Interviewer: The target is an archaeal DUF3368 domain-containing protein, or possibly one domain of it: METLIRRFENSENIDSKVLEEEIVFLAKNLEILRITGKISNDAFLDAGMIQGGLSIISNLLSQGLKTQDVKGQLKRLKDKSIVLGNSYPELDQLIESMR

The starting nanobody, numbered sequentially along its chain, is: QVQLQESGGGLVQPGGSLRLSCAASGRTSSYDIYSWFRQAPGKEREFVAVAFGGLDSTFYADSVQGRFTVSRDDAKNTVYLQMNSLKPEDTAVYYCAIFRPGRASPKYDYWGQGTQVTVSA

Computed backbone of the complex, before any changes:
Amino acid sequence: METLIRRFENSENIDSKVLEEEIVFLAKNLEILRITGKISNDAFLDAGMIQGGLSIISNLLSQGLKTQDVKGQLKRLKDKSIVLGNSYPELDQLIESMR
Amino acid sequence: QVQLQESGGGLVQPGGSLRLSCAASGRTSSYDIYSWFRQAPGKEREFVAVAFGGLDSTFYADSVQGRFTVSRDDAKNTVYLQMNSLKPEDTAVYYCAIFRPGRASPKYDYWGQGTQVTVSA
């Protein structure tokens, strides 16, 4: 989770299309990991909240909000993904290995 | 599925306050993300506020920042929008919407019918 979010953290101009592609990747692979038993349902739901937050940011950018307007929320999502990593230490690597 | 019902709209003078409610029924989840949108006549629907449930955070459109407050009561499956210092440009139909996490689409899954807010002298 945090590896994906860090790709956008320092961008001056987040391309909403690129962010949407990463969200599609994340959503699909979280479902695969849940179905195959690689992650628990609790891990799936908790990661799903962060994915949902990224989807809202993508929606707002597509409506014309500037990257600067959503940076604070992106940082909050990154901080939550770090906390998530403390509860589910293998999750970030599992997601990134599916690239 | 989920049904959303907004209430609390009405006519108010500039500078006044209103509190909108959005009651959710059906198969709700504590992971649902609630948002408020509004649509003035002849304009596109625009974002107002979002309550990130499990993320314990909120986010507002610039036009309402500092005047509107979104809050959430998960025990009642209800989201509130406290609107203070209302202006004529806040006149719109206000919609509650749910985004359900874990889907690949950025589109909102469920929408309410809307409640009219009119700010007029």
């Amino acid at each position: 989770m945090e590896t994906l979010i860090r790709r956008f953290e320092n961008s001056e101009n987040i391309d909403s299309k690129v962010l949407e592609e990463e969200i599609v990747f994340l959503a699909k692979n979280l479902e695969i990991l849940r179905i195959t038993g690689k992650i628990s349902n609790d891990a799936f739901l908790d990661a799903g909240m962060i994915q949902g937050g990224l989807s809202i940011i993508s929606n707002l950018l597509s409506q014309g909000l500037k990257t600067q307007d959503v940076k604070g929320q992106l940082k909050r999502l990154k901080d939550k993904s770090i906390v998530l990593g403390n509860s589910y230490p293998e999750l970030d690597q599992l997601i990134e290995s599916m690239r | 599925q989920v049904q959303l019902q907004e209430s609390g709209g009405g006519l108010v003078q500039p500078g006044g306050s209103l509190r909108l409610s959005c009651a959710a029924s059906g198969r709700t989840s504590s992971y649902d993300i609630y948002s408020w949108f509004r649509q003035a006549p002849g304009k596109e629907r625009e974002f107002v506020a979002v309550a990130f449930g499990g993320l314990d955070s909120t986010f507002y459109a610039d036009s309402v920042q500092g005047r509107f407050t979104v809050s959430r009561d998960d025990a009642k499956n209800t989201v509130y929008l406290q609107m203070n210092s209302l202006k004529p440009e806040d006149t719109a139909v206000y919609y509650c919407a749910i985004f359900r996490p874990g889907r690949a689409s950025p589109k909102y899954d469920y929408w309410g019918q809307g409640t009219q807010v009119t700010v007029s002298a």

Designer: All the structures and outcomes here are model predictions, untested by experiment.

Interviewer: The first trial is F99H, in the nanobody's CDR3. What happens?

Designer: It is predicted to impair binding severely. F99 lies against the target's G52 and S55, and with histidine the model finds no reliable pose. This patch of helix may suit a nonpolar ring in the starting design, but that is an inference.

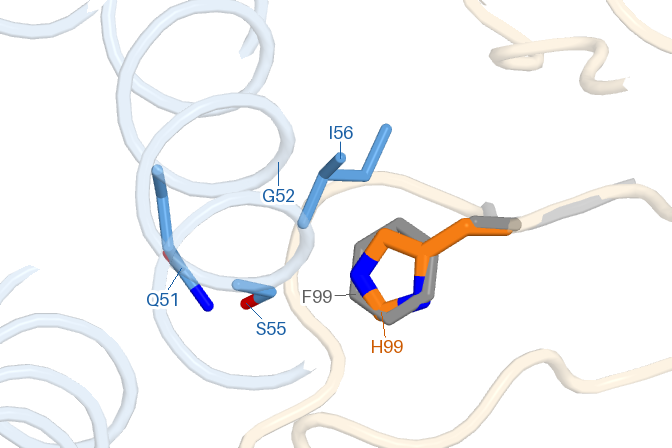
F99H near target Q51, G52, S55 and I56, with the old side chain gray, the new one orange and target residues blue. The close-ups each come from a single predicted structure, whose polar contacts are dashed; the text counts only contacts that most of the models share.

Interviewer: What about Y31N/R103S?

Designer: Computed binding goes down. Y31, in CDR1, rests on the target's L45 and M49 and hydrogen bonds to its D46, while CDR3's R103 makes a backbone hydrogen bond to target Q51. The variant's placement is uncertain, and the two effects cannot be separated.

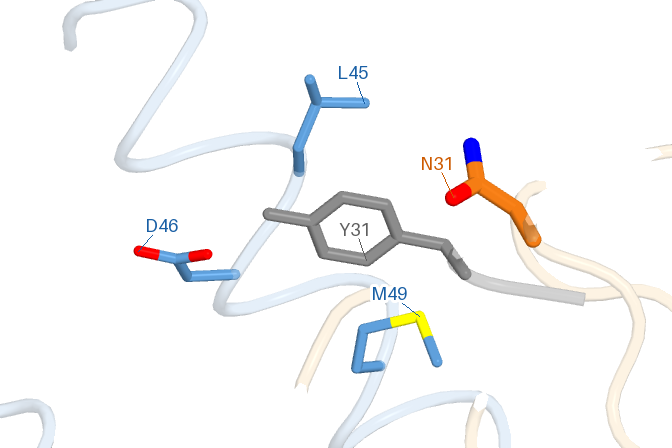
Y31N with target L45, D46 and M49.

Interviewer: And L55T/R103G?

Designer: That is a much poorer predicted binder, again without a dependable pose. L55, in CDR2, sits against the target's M49 and K80. Threonine offers less nonpolar surface and glycine may loosen CDR3, so either could be responsible.

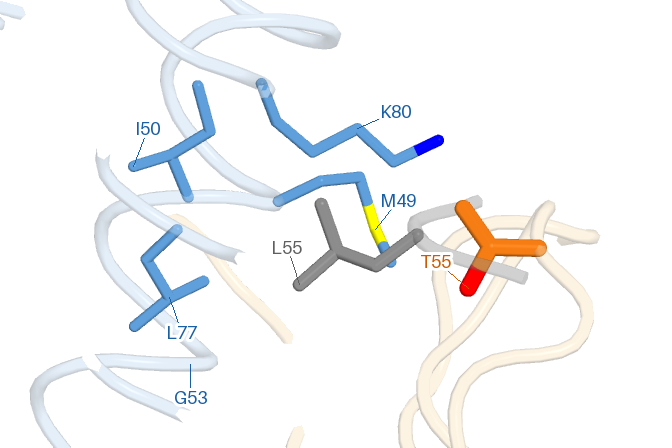
L55T, overlaid on the earlier design's pose, with target M49, I50, G53, L77 and K80.

Interviewer: How does P101R fare?

Designer: The calculation strongly disfavors it. P101 nestles against the target's G48 and M49, and the arginine variant cannot be placed with confidence. Proline is compact and stiffens CDR3, so a long, charged replacement may disturb both fit and loop shape. The starting design is still the reference.

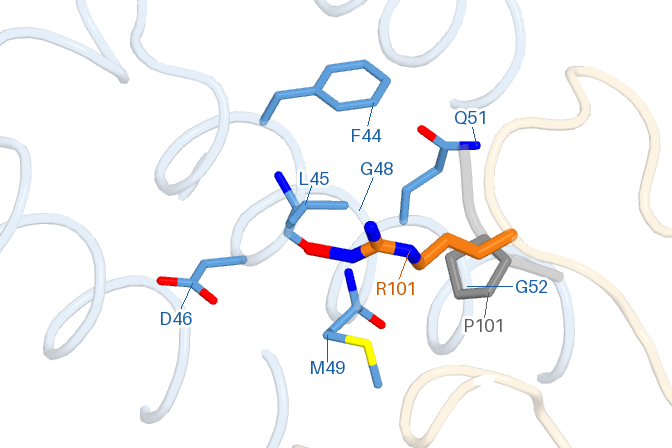
P101R beside target F44, L45, D46, G48, M49, Q51 and G52.

Interviewer: Next is G102L/P106V, both in CDR3.

Designer: The pair is predicted to improve binding and becomes the reference. L102 keeps glycine's backbone hydrogen bond to target Q51 and adds packing on L30, F44 and G48. Where P106 touches only target E20, valine also reaches I23 and S55, with a backbone hydrogen bond to N59. The nanobody's Y108 gains contact with N59 too.

The added nonpolar packing presumably outweighs the losses: Y31 gives up its hydrogen bond to target D46, and the nanobody's I33 and P101 leave target M49. This trial alone cannot divide the credit.

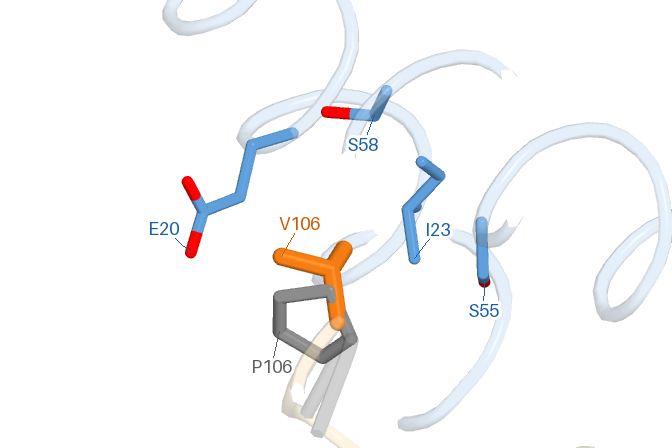
P106V with target E20, I23, S55 and S58.

Interviewer: From there, what does L102S/R103M do?

Designer: Computed binding drops sharply, and no trustworthy pose emerges. Small, polar serine seems a poor substitute for leucine against the target's L30 and F44, though the change at 103 may contribute.

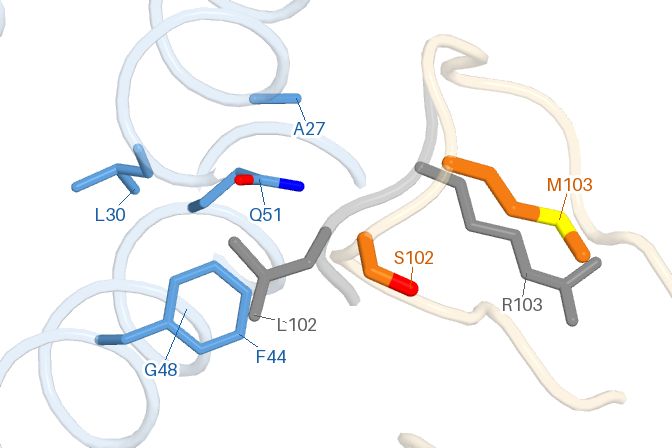
L102S/R103M near target A27, L30, F44, G48 and Q51.

Interviewer: And V106P, which restores the original proline?

Designer: It is expected to hurt. Proline retains contact with target E20 and the backbone hydrogen bond to N59, but loses I23 and S55. Valine therefore contributes in its own right, probably because its branched side chain fills that space better.

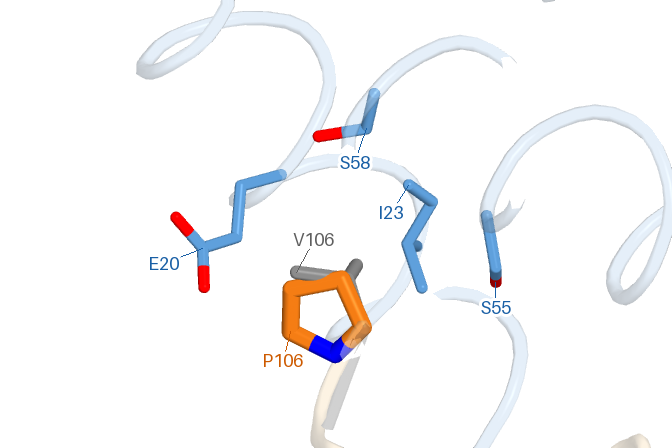
V106P with target E20, I23, S55 and S58.

Interviewer: Over in CDR2, what comes of F59P?

Designer: It is a poorer predicted binder. F59 covers the target's L60 and L65, whereas proline touches only Q73. The nanobody's L55 also loses target M49, and its A104 loses V24. Uncovering the leucines is a likely cost, and proline may distort the backbone as well.

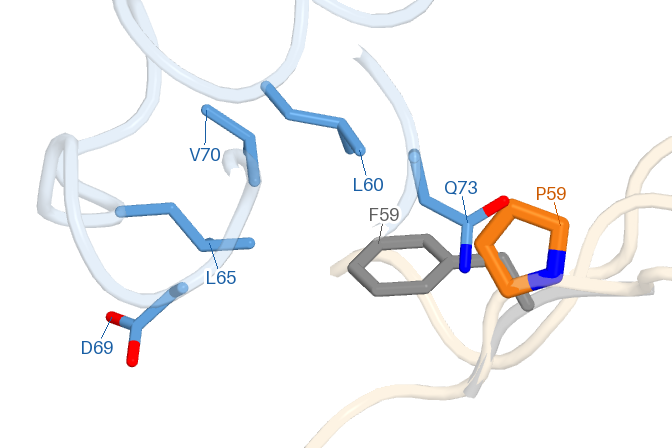
F59P beside target L60, L65, D69, V70 and Q73.

Interviewer: What about L102F/V106P?

Designer: Together they are predicted to impair binding greatly. F102 keeps the target's F44, G48 and Q51 but trades L30 for L45. P106 loses target I23, and P101 comes off target G52. The drop exceeds that of V106P alone, suggesting that phenylalanine adds a cost.

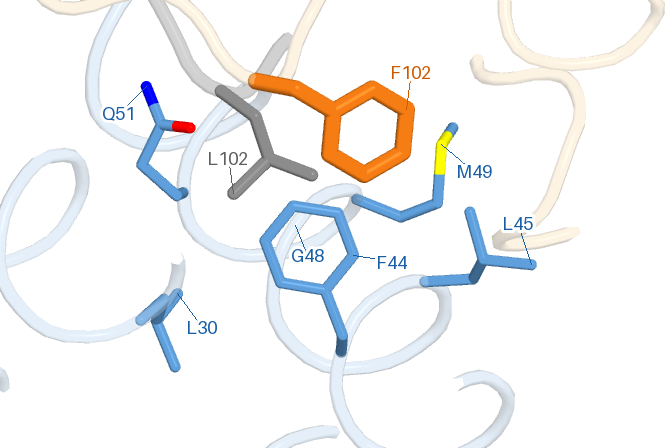
L102F among target L30, F44, L45, G48, M49 and Q51.

Interviewer: How does Y31V compare with the reference?

Designer: Computed binding is essentially unchanged, so the reference stays. Valine keeps target M49 and lets go of L45, while the nanobody's L55 picks up target L77. The tyrosine ring appears dispensable in this design, where it already lacks its bond to target D46.

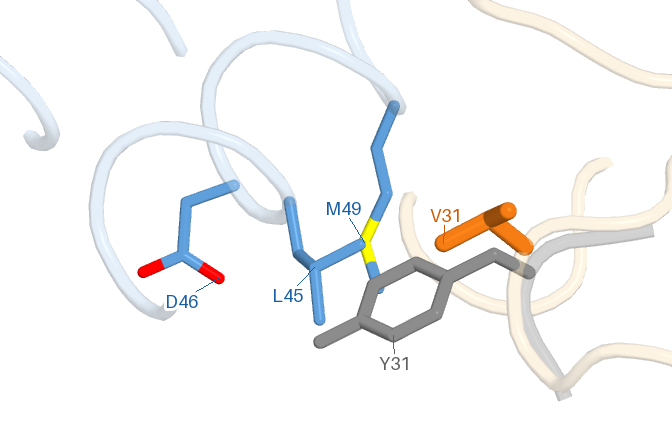
Y31V with target L45, D46 and M49.

Interviewer: Then L55S/L102S?

Designer: That is heavily disfavored by the calculation. S55 on the nanobody has no lasting contact, forfeiting leucine's packing on target M49 and K80 and its backbone hydrogen bond to K80. S102 holds only target F44, and P101 and A104 lose target G52 and V24, respectively. A new salt bridge from the nanobody's D56 to target K80 apparently cannot replace so much packing.

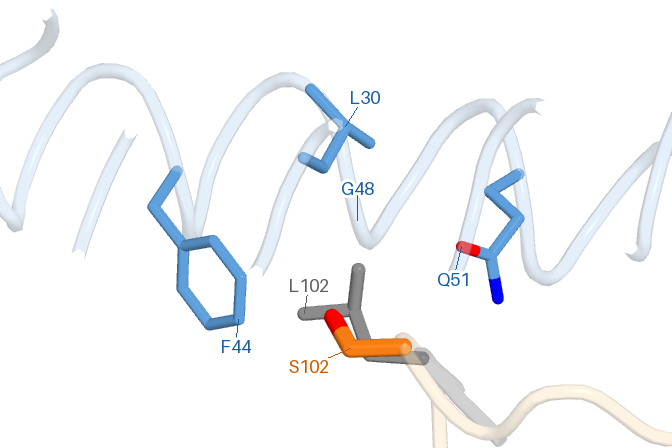
L102S near target L30, F44, G48 and Q51.

Interviewer: What is the prediction for G53A/Y108Q?

Designer: Much weaker computed binding, with no reliable pose. The nanobody's G53, in CDR2, only grazes target M49, while Y108 lies on target I56 and N59. Glutamine removes that aromatic face, and alanine might crowd or strain CDR2. The trial cannot tell these apart.

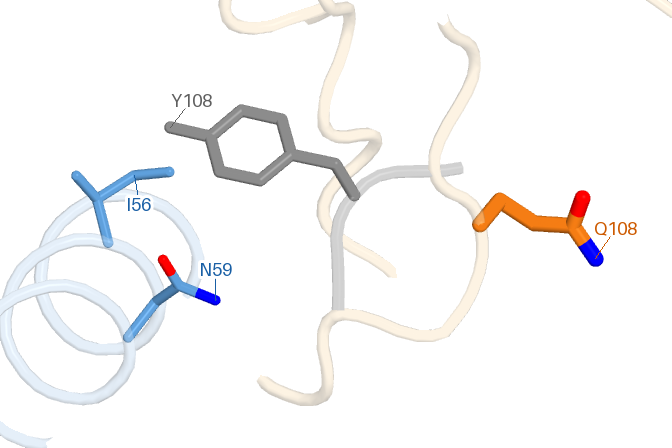
Y108Q, superimposed on the earlier design's pose, with target I56 and N59.

Interviewer: Back in CDR1, what does Y31R do?

Designer: It is expected to help, and the reference now includes it. Like tyrosine, arginine packs on the target's L45 and M49, but it adds a salt bridge with D46 and a hydrogen bond to the L45 backbone. Since valine and tyrosine perform alike here, the gain probably comes from the charged tip.

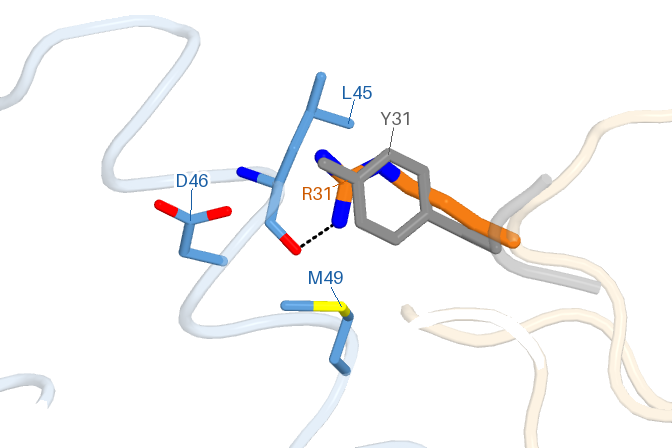
Y31R with target L45, D46 and M49.

Interviewer: And Y108L?

Designer: This is a far poorer predicted binder, and its pose is uncertain. Leucine is hydrophobic, so that property alone seems insufficient against the target's I56 and N59. Tyrosine's flat ring or hydroxyl may matter, either at the interface or in supporting CDR3.

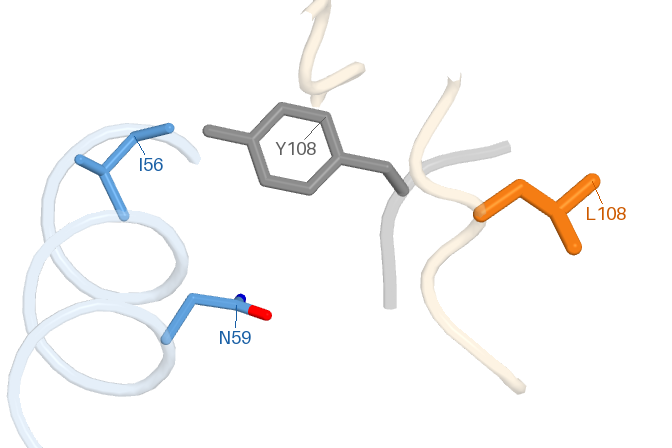
Y108L beside target I56 and N59.

Interviewer: What about A104T/K107E, in CDR3?

Designer: Computed binding goes up, making this the reference. The contacts explain little: threonine rests on target V24 as alanine does, and glutamate, like lysine, only brushes target N59. The one addition is V106 packing on N59. Neither mutation can be credited individually.

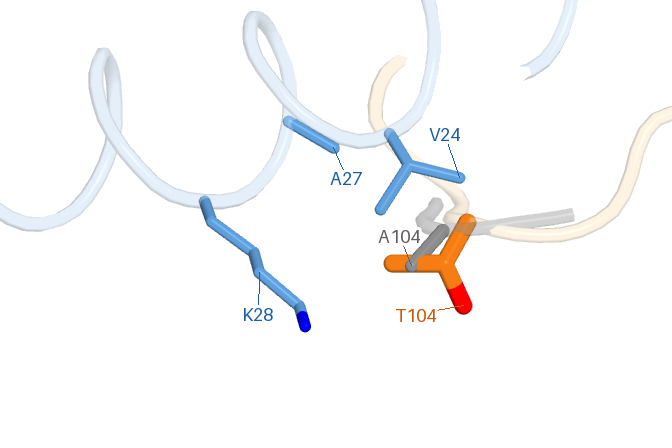
A104T near target V24, A27 and K28.

Interviewer: How does L102G come out?

Designer: It is expected to hurt badly. Glycine loses the packing on target L30 and F44 and the hydrogen bond to Q51, leaving only glancing contact with G48 and Q51. Elsewhere, R31 loses its bond to the target's L45 backbone, V106 stops packing on target N59, and F99 replaces P101 on target G52. Leucine seems to anchor the loop and hold other contacts in place.

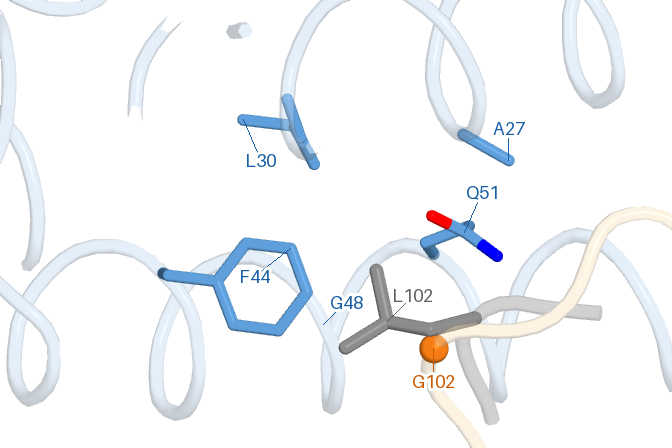
L102G with target A27, L30, F44, G48 and Q51.

Interviewer: And L102F by itself?

Designer: Computed binding falls steeply. The ring keeps the target's F44 and G48, and the backbone still bonds to Q51, but L45 takes the place of L30. Again R31 loses its bond to the L45 backbone, and F99 takes over target G52 from P101. The site appears to select for shape, with glycine too small and phenylalanine too bulky or rigid.

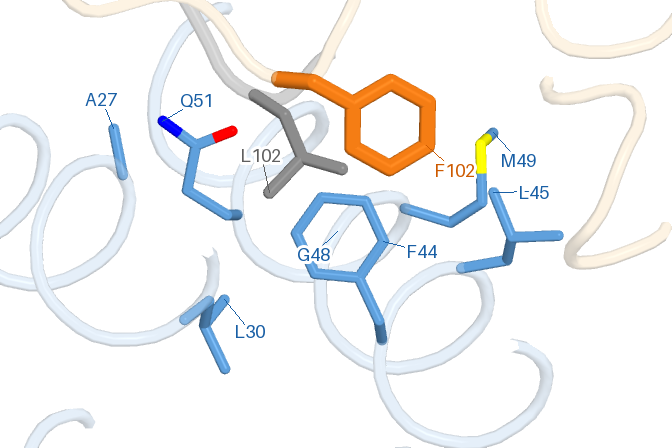
L102F among target A27, L30, F44, L45, G48, M49 and Q51.

Interviewer: What does F99H do in the current reference?

Designer: Here it is favored by the calculation and is kept. Histidine lies on the target's S55 and I56, just as phenylalanine does in this reference, and V106 gains target S58. Those contacts hardly explain the reversal from the first trial. Perhaps a better anchored CDR3 can accommodate the smaller, more polar ring.

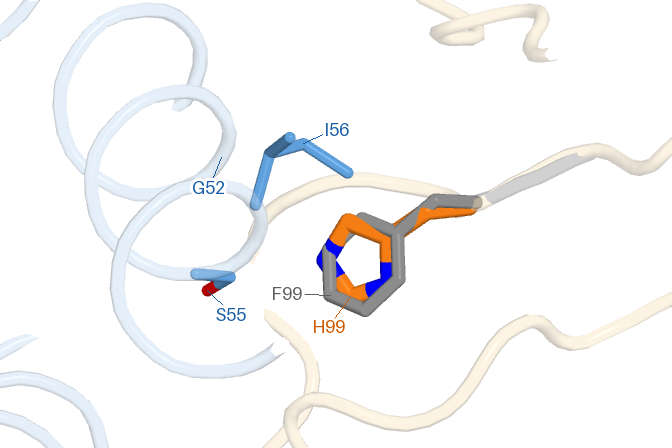
F99H with target G52, S55 and I56.

Interviewer: Which design is best overall?

Designer: The one carrying Y31R/F99H/G102L/A104T/P106V/K107E, a far better predicted binder than the start, with a confidently modelled interface.

Its sequence is: QVQLQESGGGLVQPGGSLRLSCAASGRTSSRDIYSWFRQAPGKEREFVAVAFGGLDSTFYADSVQGRFTVSRDDAKNTVYLQMNSLKPEDTAVYYCAIHRPLRTSVEYDYWGQGTQVTVSA

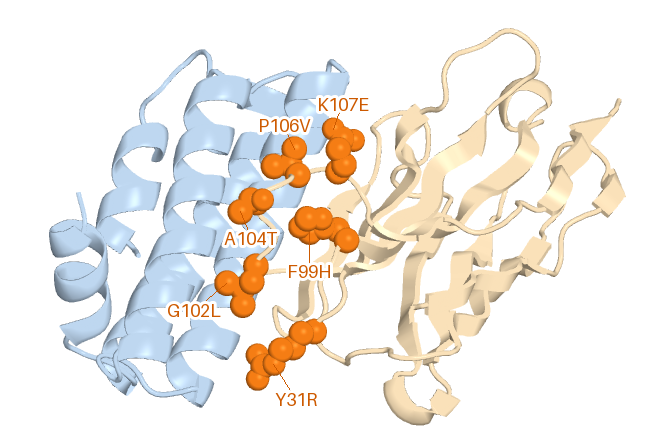
The whole final complex, with the target pale blue, the nanobody pale orange and side chains that differ from the start as orange spheres.

Interviewer: So what does this target want from a binder?

Designer: The predictions favor well-fitted packing on its helices, led by CDR3. They want leucine at 102 against target L30, F44 and G48, and valine at 106 against target E20, I23 and S55, with backbone hydrogen bonds to target Q51 and N59. They also favor compact P101, aromatic Y108 on target I56 and N59, and F59 over target L60 and L65. Arginine at 31 supplies both packing and a charge partner for target D46.

Keeping L55 on target M49 and K80 looks prudent, as does keeping R103, though both are changed only alongside other mutations. T104 and E107 are supported only as a pair, and histidine at 99 is favored only with the other retained mutations present.

The predictions argue against shrinking or enlarging 102, proline at 59 or 106, arginine at 101, and giving up the ring at 108.